The target is a nucleoside 2-deoxyribosyltransferase from Halobacteriales, with the sequence: MTRVFIAGPIDFRDLSELVEYRLSFKHQLEDADFTPVDQYSGALEKFSDVTEDGTVLEDILNNLGSLPDEPYVHAVGHAIGETSIEEILSNPDRVPELAPGSVIADIVERDLELLQSCDALLAYFPSPSCGTTVELLHAVDHDIRALVVSDSPPMFVQHYADECYETLQPAVAELEQRFQ

The starting design is a minibinder of 73 residues: NDFDGLKFSVRAFINFLQIFFDLLDKYLDSDGEEKEFIENKMRVLVHVFIRKHGVSFDELKKSVLEFVKKLAQ

A model of the two together, with the target as the first chain:
Amino acid sequence: MTRVFIAGPIDFRDLSELVEYRLSFKHQLEDADFTPVDQYSGALEKFSDVTEDGTVLEDILNNLGSLPDEPYVHAVGHAIGETSIEEILSNPDRVPELAPGSVIADIVERDLELLQSCDALLAYFPSPSCGTTVELLHAVDHDIRALVVSDSPPMFVQHYADECYETLQPAVAELEQRFQ
Amino acid sequence: NDFDGLKFSVRAFINFLQIFFDLLDKYLDSDGEEKEFIENKMRVLVHVFIRKHGVSFDELKKSVLEFVKKLAQ
């Protein structure tokens, strides 16, 4: 089944705006018999394999309510100069979301690997976005068909995209013609 | 809108989710000591976030479950 990566901005004032375009893209791709993929799909696909029991994510989250074990507290403490969980939790601004350079690299590399597993990229570009541009260029470099949805695509995006469309429907129609 | 009354910024929550889902994916693929170590990374992430943003664990949990539910539709 043809896999299509959904790319787009995450910087919205309201989380509903993020979810709304992602669901719109997802549903139109599914209606066209494609498999939508995004940065969350790796974990979410694994939950669909085990969610027949109905509790796996909630059980995992419930286990995270307890304090962490000492070996990891020690590792985080070295990164921020604190020696106990109480001191770490009292200084949350000094823990940059547990994102030392290696964690950032893992997240970015995982997202790009997931994109590489897809047959096409469908990118929402209502405004400039660095993350979306990186994903666009990665798709082009790997011969992944890269379509952009934007009523005013930035100049570099226009250059690198295989096609730009003002609305979602024509972009999905091209994917249907090309891959179905 | 199920995200009305969100007690933390959208940007902060999305950054949390990006790290959280990376760790969760690795957690699901691991076993033994590695799985326990990754679980503890997720615990620190959760507890730092709730302290930084002044929210409860239950509020964060609810927001994560709602986000996942919405994306799984």
């Amino acid at each position: 089944m043809t896999r299509v990566f959904i790319a787009g901005p995450i910087d919205f004032r309201d989380l509903s705006e993020l979810v709304e375009y992602r669901l719109s893209f997802k549903h139109q791709l599914e209606d066209a018999d494609f498999t939508p993929v995004d940065q969350y799909s790796g974990a979410l696909e694994k939950f669909s394999d085990v969610t027949e029991d109905g509790t796996v994510l909630e059980d995992i989250l419930n286990n995270l309510g307890s304090l962490p074990d000492e070996p990891y507290v020690h590792a985080v403490g070295h990164a921020i100069g604190e020696t106990s969980i109480e001191e770490i939790l009292s200084n949350p601004d000094r823990v940059p979301e547990l994102a030392p350079g290696s964690v950032i690299a893992d997240i970015v590399e995982r997202d790009l690997e997931l994109l590489q597993s897809c047959d096409a990229l469908l990118a929402y570009f209502p405004s400039p976005s660095c993350g979306t541009t990186v994903e666009l260029l990665h798709a082009v470099d790997h011969d992944i068909r890269a379509l952009v949805v934007s009523d005013s695509p930035p100049m570099f995006v226009q250059h690198y995209a295989d096609e730009c469309y003002e609305t979602l429907q024509p972009a999905v129609a091209e994917l249907e013609q090309r891959f179905q | 809108n199920d995200f009305d009354g969100l007690k933390f910024s959208v940007r902060a929550f999305i950054n949390f989710l990006q790290i959280f889902f990376d760790l969760l994916d690795k957690y699901l693929d691991s076993d033994g000591e590695e799985k326990e170590f990754i679980e503890n990374k997720m615990r620190v992430l959760v507890h730092v976030f709730i302290r930084k943003h002044g929210v409860s664990f239950d509020e964060l949990k609810k927001s994560v479950l709602e986000f996942v539910k919405k994306l799984a539709q």

The site spans several target helices and their connecting loops. It offers hydrophobic surfaces around Leu15 and Val19, around Tyr40, Leu44 and Phe47, and from Leu57 to Leu64, along with charged residues such as Lys46, Asp106 and Arg110. All three helices of the binder make contact with it. The structures and effects described here come from a predictive model, and real binding may differ. Each variant is built on, and compared with, the best design so far, called the reference.

## Variant 1: Asp22Asn/Arg43Asn/Val44Pro/Lys61Ser

Together, Asp22Asn/Arg43Asn/Val44Pro/Lys61Ser are predicted to weaken binding greatly. Binder Asn43 lacks the arginine's hydrogen bonds to target Asn63 and Ser66, Pro44 loses target Val76, and Ser61 gives up the salt bridge to target Glu58. The pose also shifts. Proline may distort the binder's second helix, but its effect cannot be separated from the others.

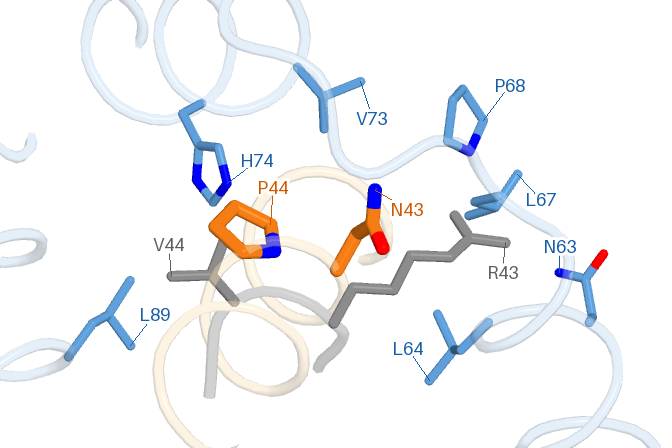
Arg43Asn and Val44Pro near target Asn63, Leu64 and Leu67, with old side chains in gray, new ones in orange and target residues in blue. Dashes in these pictures mark polar contacts in a single prediction; the text counts only contacts that most of the models share.

## Variant 2: Glu39Tyr

Glu39Tyr leaves predicted binding about the same. Where the glutamate only grazes target Asn63 and Leu64, the tyrosine rests against them and hydrogen-bonds to the target backbone at Ile60 and Leu64. Binder Leu24 and Asp25 lose contacts, which may offset that gain, and the substitution is not kept.

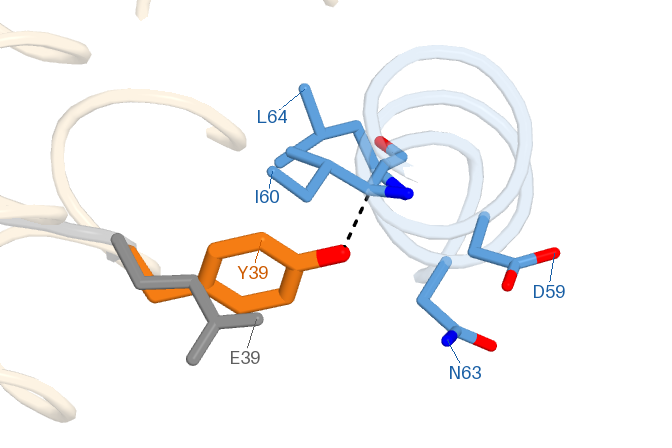
Glu39Tyr beside target Ile60, Asn63 and Leu64.

## Variant 3: Val10Ile/Glu39Phe/Phe57Val/Phe67Leu

A large loss of binding is predicted for Val10Ile/Glu39Phe/Phe57Val/Phe67Leu. The variant cannot be placed reliably on the target, so its contacts are unknown. In the reference, binder Phe57 covers target Leu61 and Leu64, and binder Phe67 meets target Leu15, Val19 and Tyr40. Shrinking both side chains plausibly removes useful hydrophobic packing.

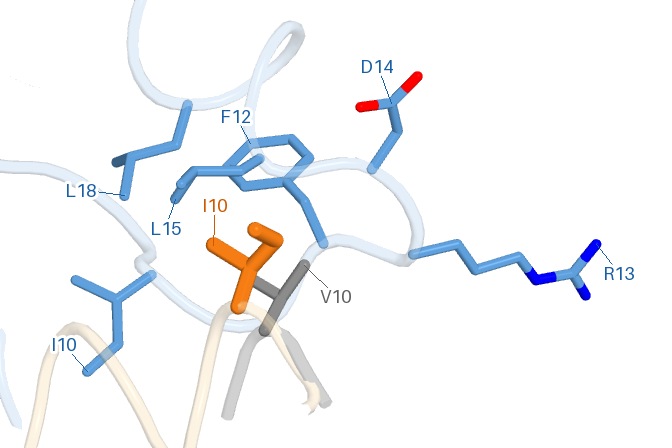
Val10Ile near target Phe12, Arg13 and Leu15, with the variant superimposed on the reference pose.

## Variant 4: Lys41Gly

With Lys41Gly, predicted binding is essentially unchanged. The lysine has no persistent partner on the target, and the glycine only brushes target Tyr72, so there seems to be little to lose here. The starting design remains the reference.

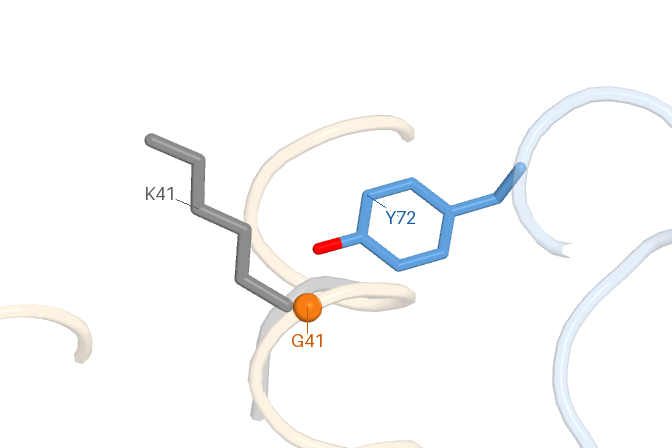
Lys41Gly next to target Tyr72.

## Variant 5: Arg43Glu

Arg43Glu is predicted to weaken binding. The glutamate still lies against target Leu64, but the hydrogen bonds to target Ser66 and the Asn63 backbone disappear. Arginine can donate hydrogen bonds to backbone carbonyls and a carboxylate cannot, which suggests that this stretch of the target prefers a long donor.

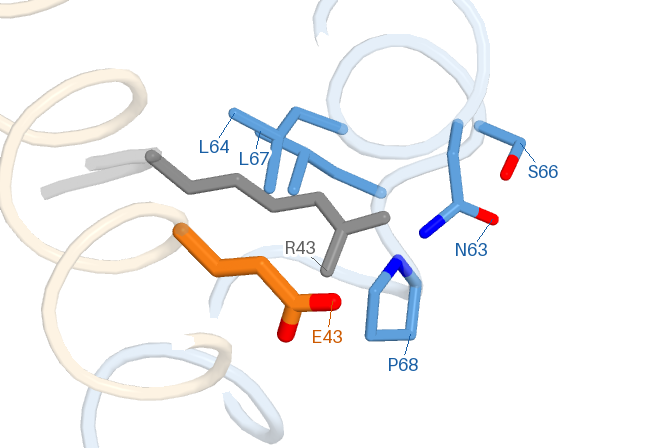
Arg43Glu among target Asn63, Leu64, Ser66 and Leu67.

## Variant 6: Phe67Leu

Taken alone, Phe67Leu is predicted to weaken binding. The phenylalanine bridges target Leu15, Val19 and Tyr40, whereas the leucine reaches only Leu15. Both side chains are hydrophobic, so size and shape are the likely explanation. This loss may also contribute to the outcome of variant 3.

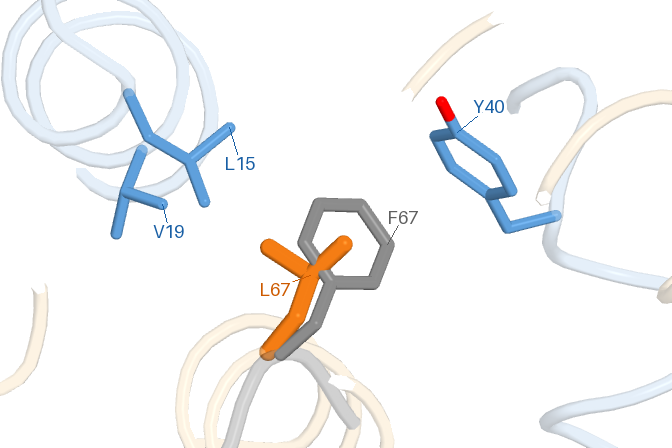
Phe67Leu with target Leu15, Val19 and Tyr40.

## Variant 7: Val10Thr/Ile14Met/Gln18Asp/Glu39Gln

The combination Val10Thr/Ile14Met/Gln18Asp/Glu39Gln is predicted to strengthen binding and becomes the reference. Binder Thr10 stays against target Leu15 and adds hydrogen bonds to the target backbone at Phe12 and Leu15. Threonine has nearly the shape of valine, so it can supply a hydroxyl to a loop while preserving packing.

Binder Met14 retains the isoleucine's partners, target Ile10, Leu15 and Leu18. Binder Asp18 settles against target Ile107, while binder Gln39 stays peripheral. The threonine offers the clearest chemical rationale, but the gain can only be assigned to the set.

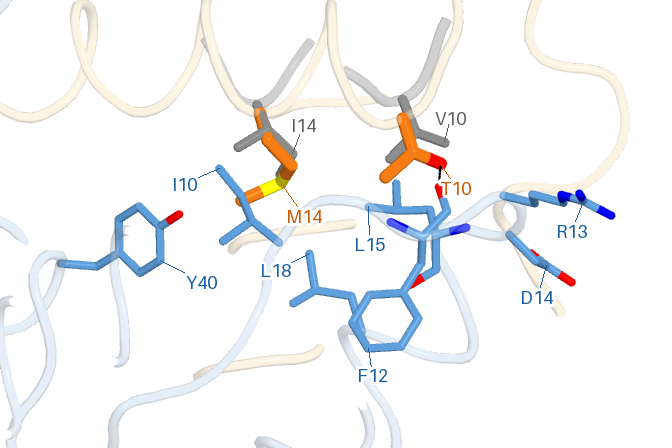
Val10Thr and Ile14Met beside target Ile10, Phe12, Leu15 and Leu18.

## Variant 8: Asp22Phe

Stronger binding is predicted for Asp22Phe, which is carried forward. The aspartate forms a salt bridge with target Arg110 but also sits close to the negative charge of target Asp106. The phenylalanine lies across target Asp106, Ile107 and Arg110. Relief of repulsion and broader packing appear to outweigh the loss of that salt bridge and of the one between binder Lys26 and target Asp106. Charged residues have nonpolar stems, and a ring can make use of them.

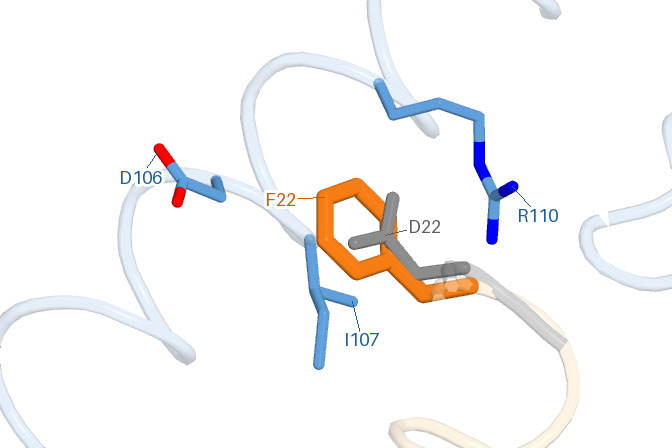
Asp22Phe with target Asp106, Ile107 and Arg110.

## Variant 9: Leu17Ile/Ala72Arg

Leu17Ile/Ala72Arg is predicted to strengthen binding, and both substitutions enter the reference. Binder Ile17 meets target Tyr40, where the leucine has no lasting contact. Near the end of the binder's third helix, Ala72 scarcely reaches target Lys26. The arginine instead lies along target Phe47, hydrogen-bonds to the target backbone at Leu44 and Phe47, and forms a salt bridge with target Asp49. Binder Asp18 also gains a hydrogen bond to target Tyr40. Both substitutions engage underused positions, and either could account for the improvement.

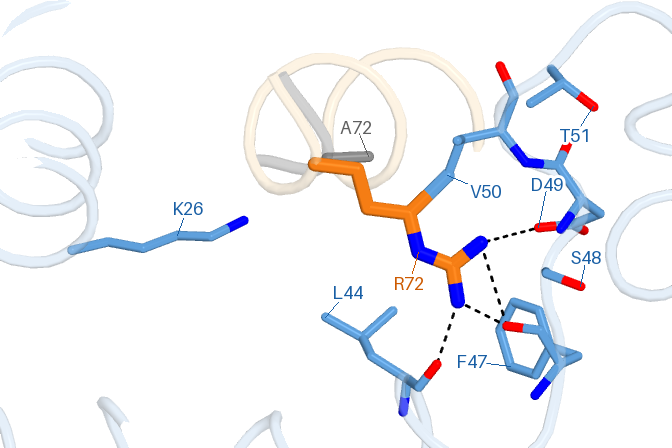
Ala72Arg near target Leu44, Phe47 and Asp49.

## Variant 10: Phe22Pro/Gln39Phe

Phe22Pro/Gln39Phe is predicted to weaken binding severely. Binder Pro22 keeps target Ile107 but loses target Asp106 and Arg110, while binder Phe39 gains packing with target Asn63 and Leu64. Proline is the likelier cause, since it removes the aromatic surface and lacks the amide hydrogen that a helix relies on, although it is not tested alone.

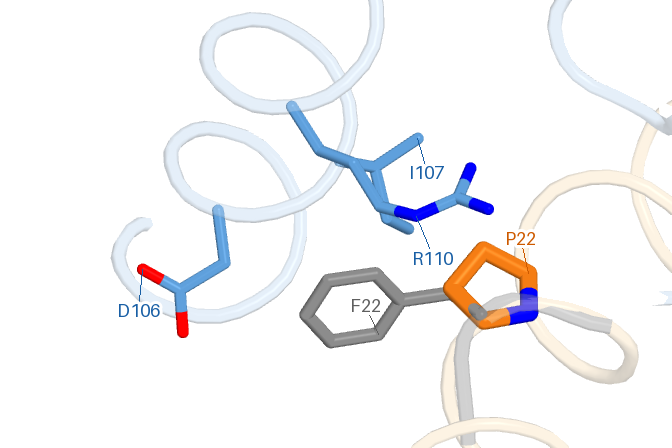
Phe22Pro beside target Asp106, Ile107 and Arg110.

## Variant 11: Arg11Ala/Phe22Pro/Phe37Glu/Arg72Asn

Binding is predicted to weaken with Arg11Ala/Phe22Pro/Phe37Glu/Arg72Asn. Replacing the arginines removes salt bridges to target Asp11 and Asp49, and the proline retains only target Arg110. Binder Glu37 exchanges packing against target Glu97 and Leu98 for a like charge beside Glu97. Each change has a plausible cost, and their shares are unresolved.

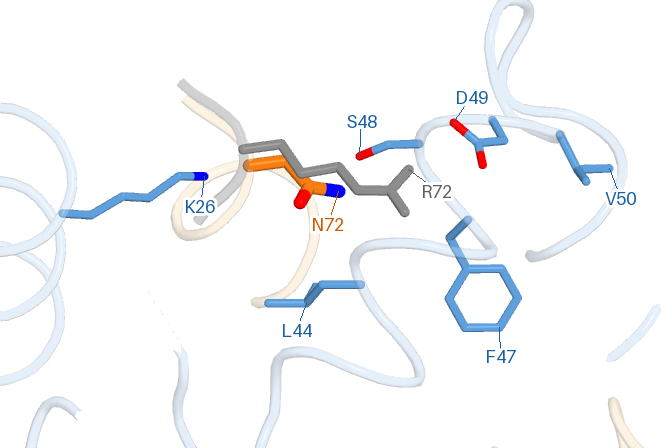
Arg72Asn with target Leu44, Phe47 and Asp49.

## Variant 12: Val46Glu

The single substitution Val46Glu is predicted to weaken binding greatly. Both side chains touch target Leu64, but the variant loses the hydrogen bonds from neighbouring binder His47 to the target backbone at Leu64 and Gly65. A carboxylate pressed against a leucine probably sheds water without finding a compensating partner. A contact can therefore persist while its chemistry turns unfavorable.

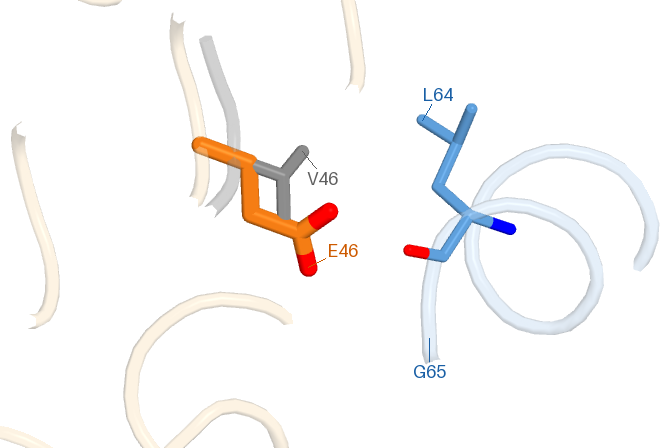
Val46Glu next to target Leu64 and Gly65.

## Variant 13: Asn1Gln/Phe21Tyr/Leu28Tyr/Lys61Arg

For Asn1Gln/Phe21Tyr/Leu28Tyr/Lys61Arg, the prediction is weaker binding. Binder Arg61 keeps the positive charge yet loses the salt bridge to target Glu58 and the hydrogen bond to target Asn62. Binder Tyr21 trades target Leu44 for Ala43, binder Tyr28 keeps the leucine's partners, and the binder's first residue has little contact in either form. Even conservative replacements can rearrange an interface, though none is isolated here.

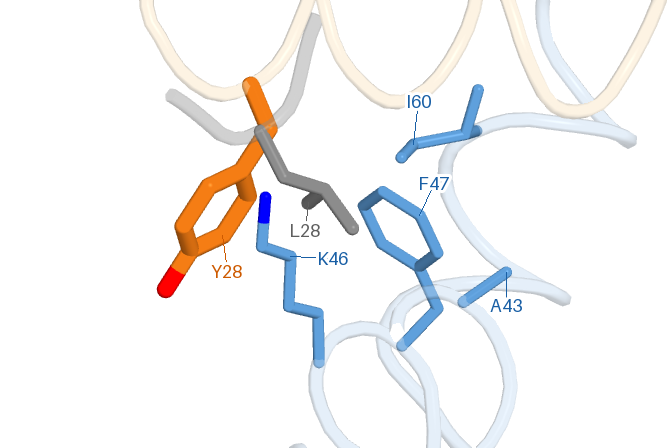
Leu28Tyr among target Ala43, Lys46, Phe47 and Ile60.

## Variant 14: Val48Ser

Val48Ser makes no appreciable difference to predicted binding and is not retained. Contact moves from target Ile85 to target Leu89 and Pro92. This position apparently accepts a small polar side chain about as readily as a small hydrophobic one.

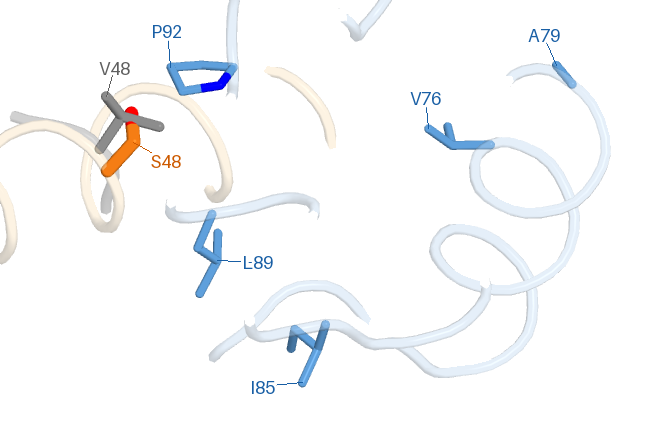
Val48Ser near target Ile85, Leu89 and Pro92.

## Variant 15: Phe37Val/Val46Leu/His47Tyr/Gln73Val

Phe37Val/Val46Leu/His47Tyr/Gln73Val is predicted to weaken binding. Binder Tyr47 loses the histidine's hydrogen bonds to the target backbone and its packing with target Ser66 and Leu67. Binder Val37 no longer reaches target Glu97 or Leu98. Binder positions 46 and 73 keep their contacts, so suspicion falls on 37 and 47 without distinguishing between them.

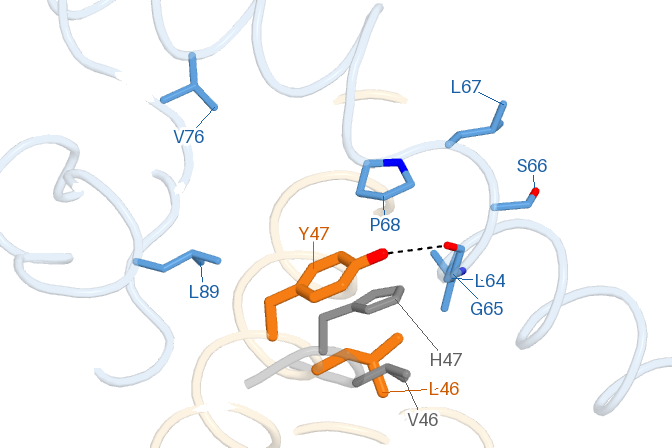
His47Tyr and Val46Leu beside target Leu64, Gly65, Ser66 and Leu67.

## Variant 16: Leu28Tyr

On its own, Leu28Tyr is predicted to weaken binding. Leucine and tyrosine both contact target Lys46 and Phe47, so the direct contacts do not explain the result. Binder Asp25, Asp29 and Arg72 each lose some packing nearby, hinting that the larger ring crowds its neighbours. The substitution may thus account for part of the loss in variant 13.

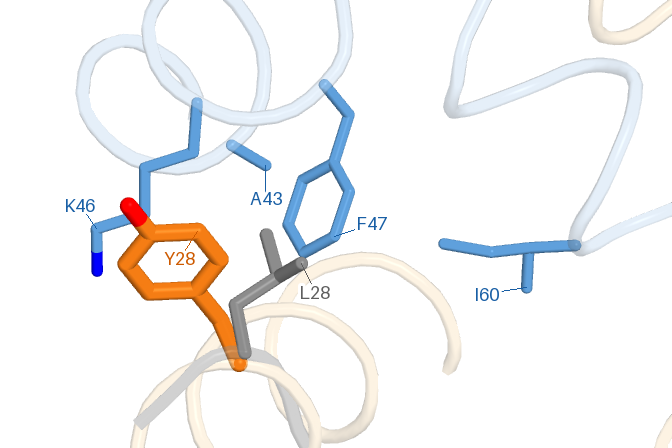
Leu28Tyr with target Lys46 and Phe47.

## Variant 17: Phe37Trp

Predicted binding holds roughly steady with Phe37Trp, and the reference stands. The tryptophan leaves target Leu98, spreads over target Tyr72, Ala75 and Val76, and hydrogen-bonds to target Glu97. Losses at binder Asp18 and His47 may cancel the benefit of this wider footprint.

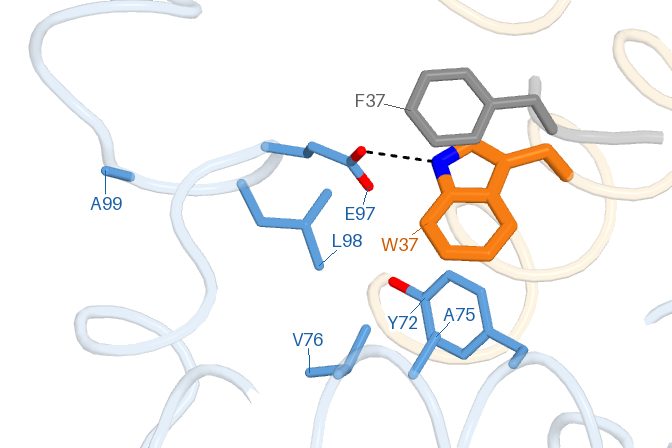
Phe37Trp among target Tyr72, Ala75, Val76 and Glu97.

## The resulting design and the target's preferences

The best design is variant 9, which is predicted to bind far more strongly than the start. It carries Val10Thr/Ile14Met/Leu17Ile/Gln18Asp/Asp22Phe/Glu39Gln/Ala72Arg, giving the sequence: NDFDGLKFSTRAFMNFIDIFFFLLDKYLDSDGEEKEFIQNKMRVLVHVFIRKHGVSFDELKKSVLEFVKKLRQ

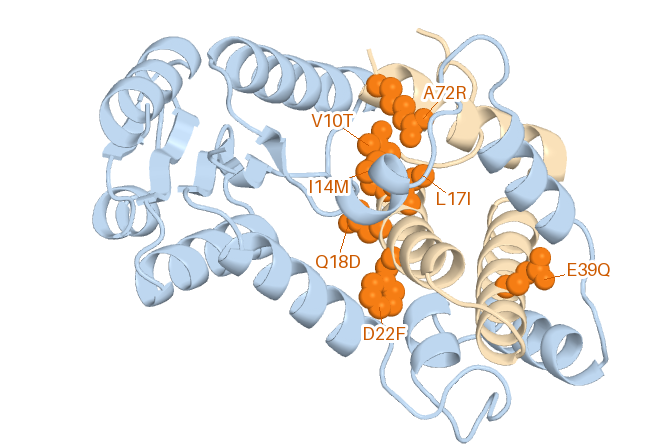
The final complex, with the target in pale blue, the binder in pale orange and the side chains that differ from the start as orange spheres.

The predictions favor hydrophobic side chains sized to their part of the site. Single substitutions support phenylalanine at binder position 22 over target Ile107, phenylalanine at 67 beside target Val19, leucine at 28 against target Phe47, and valine at 46 against target Leu64. Binder Phe20, Phe21, Leu24 and Phe57 extend this packing, though their individual contributions are untested.

Around these surfaces, the predictions favor polar groups that meet the target's backbone or an opposite charge. Binder Arg43 has direct support as a donor to the backbone near target Asn63. The evidence for binder Thr10 and His47 as backbone partners, for binder Ile17 against target Tyr40, and for binder Arg11, Lys61 and Arg72 opposite target Asp11, Glu58 and Asp49 comes from combined substitutions. Binder positions 37, 39, 41 and 48 each tolerate a replacement without evident gain.

The changes to avoid in the binder, according to the predictions, are an acidic side chain at 22, 43 or 46, a bulky ring at 28 and a smaller side chain at 67. Proline within the interface helices is probably also unsuitable, since every variant containing one is predicted to bind more weakly.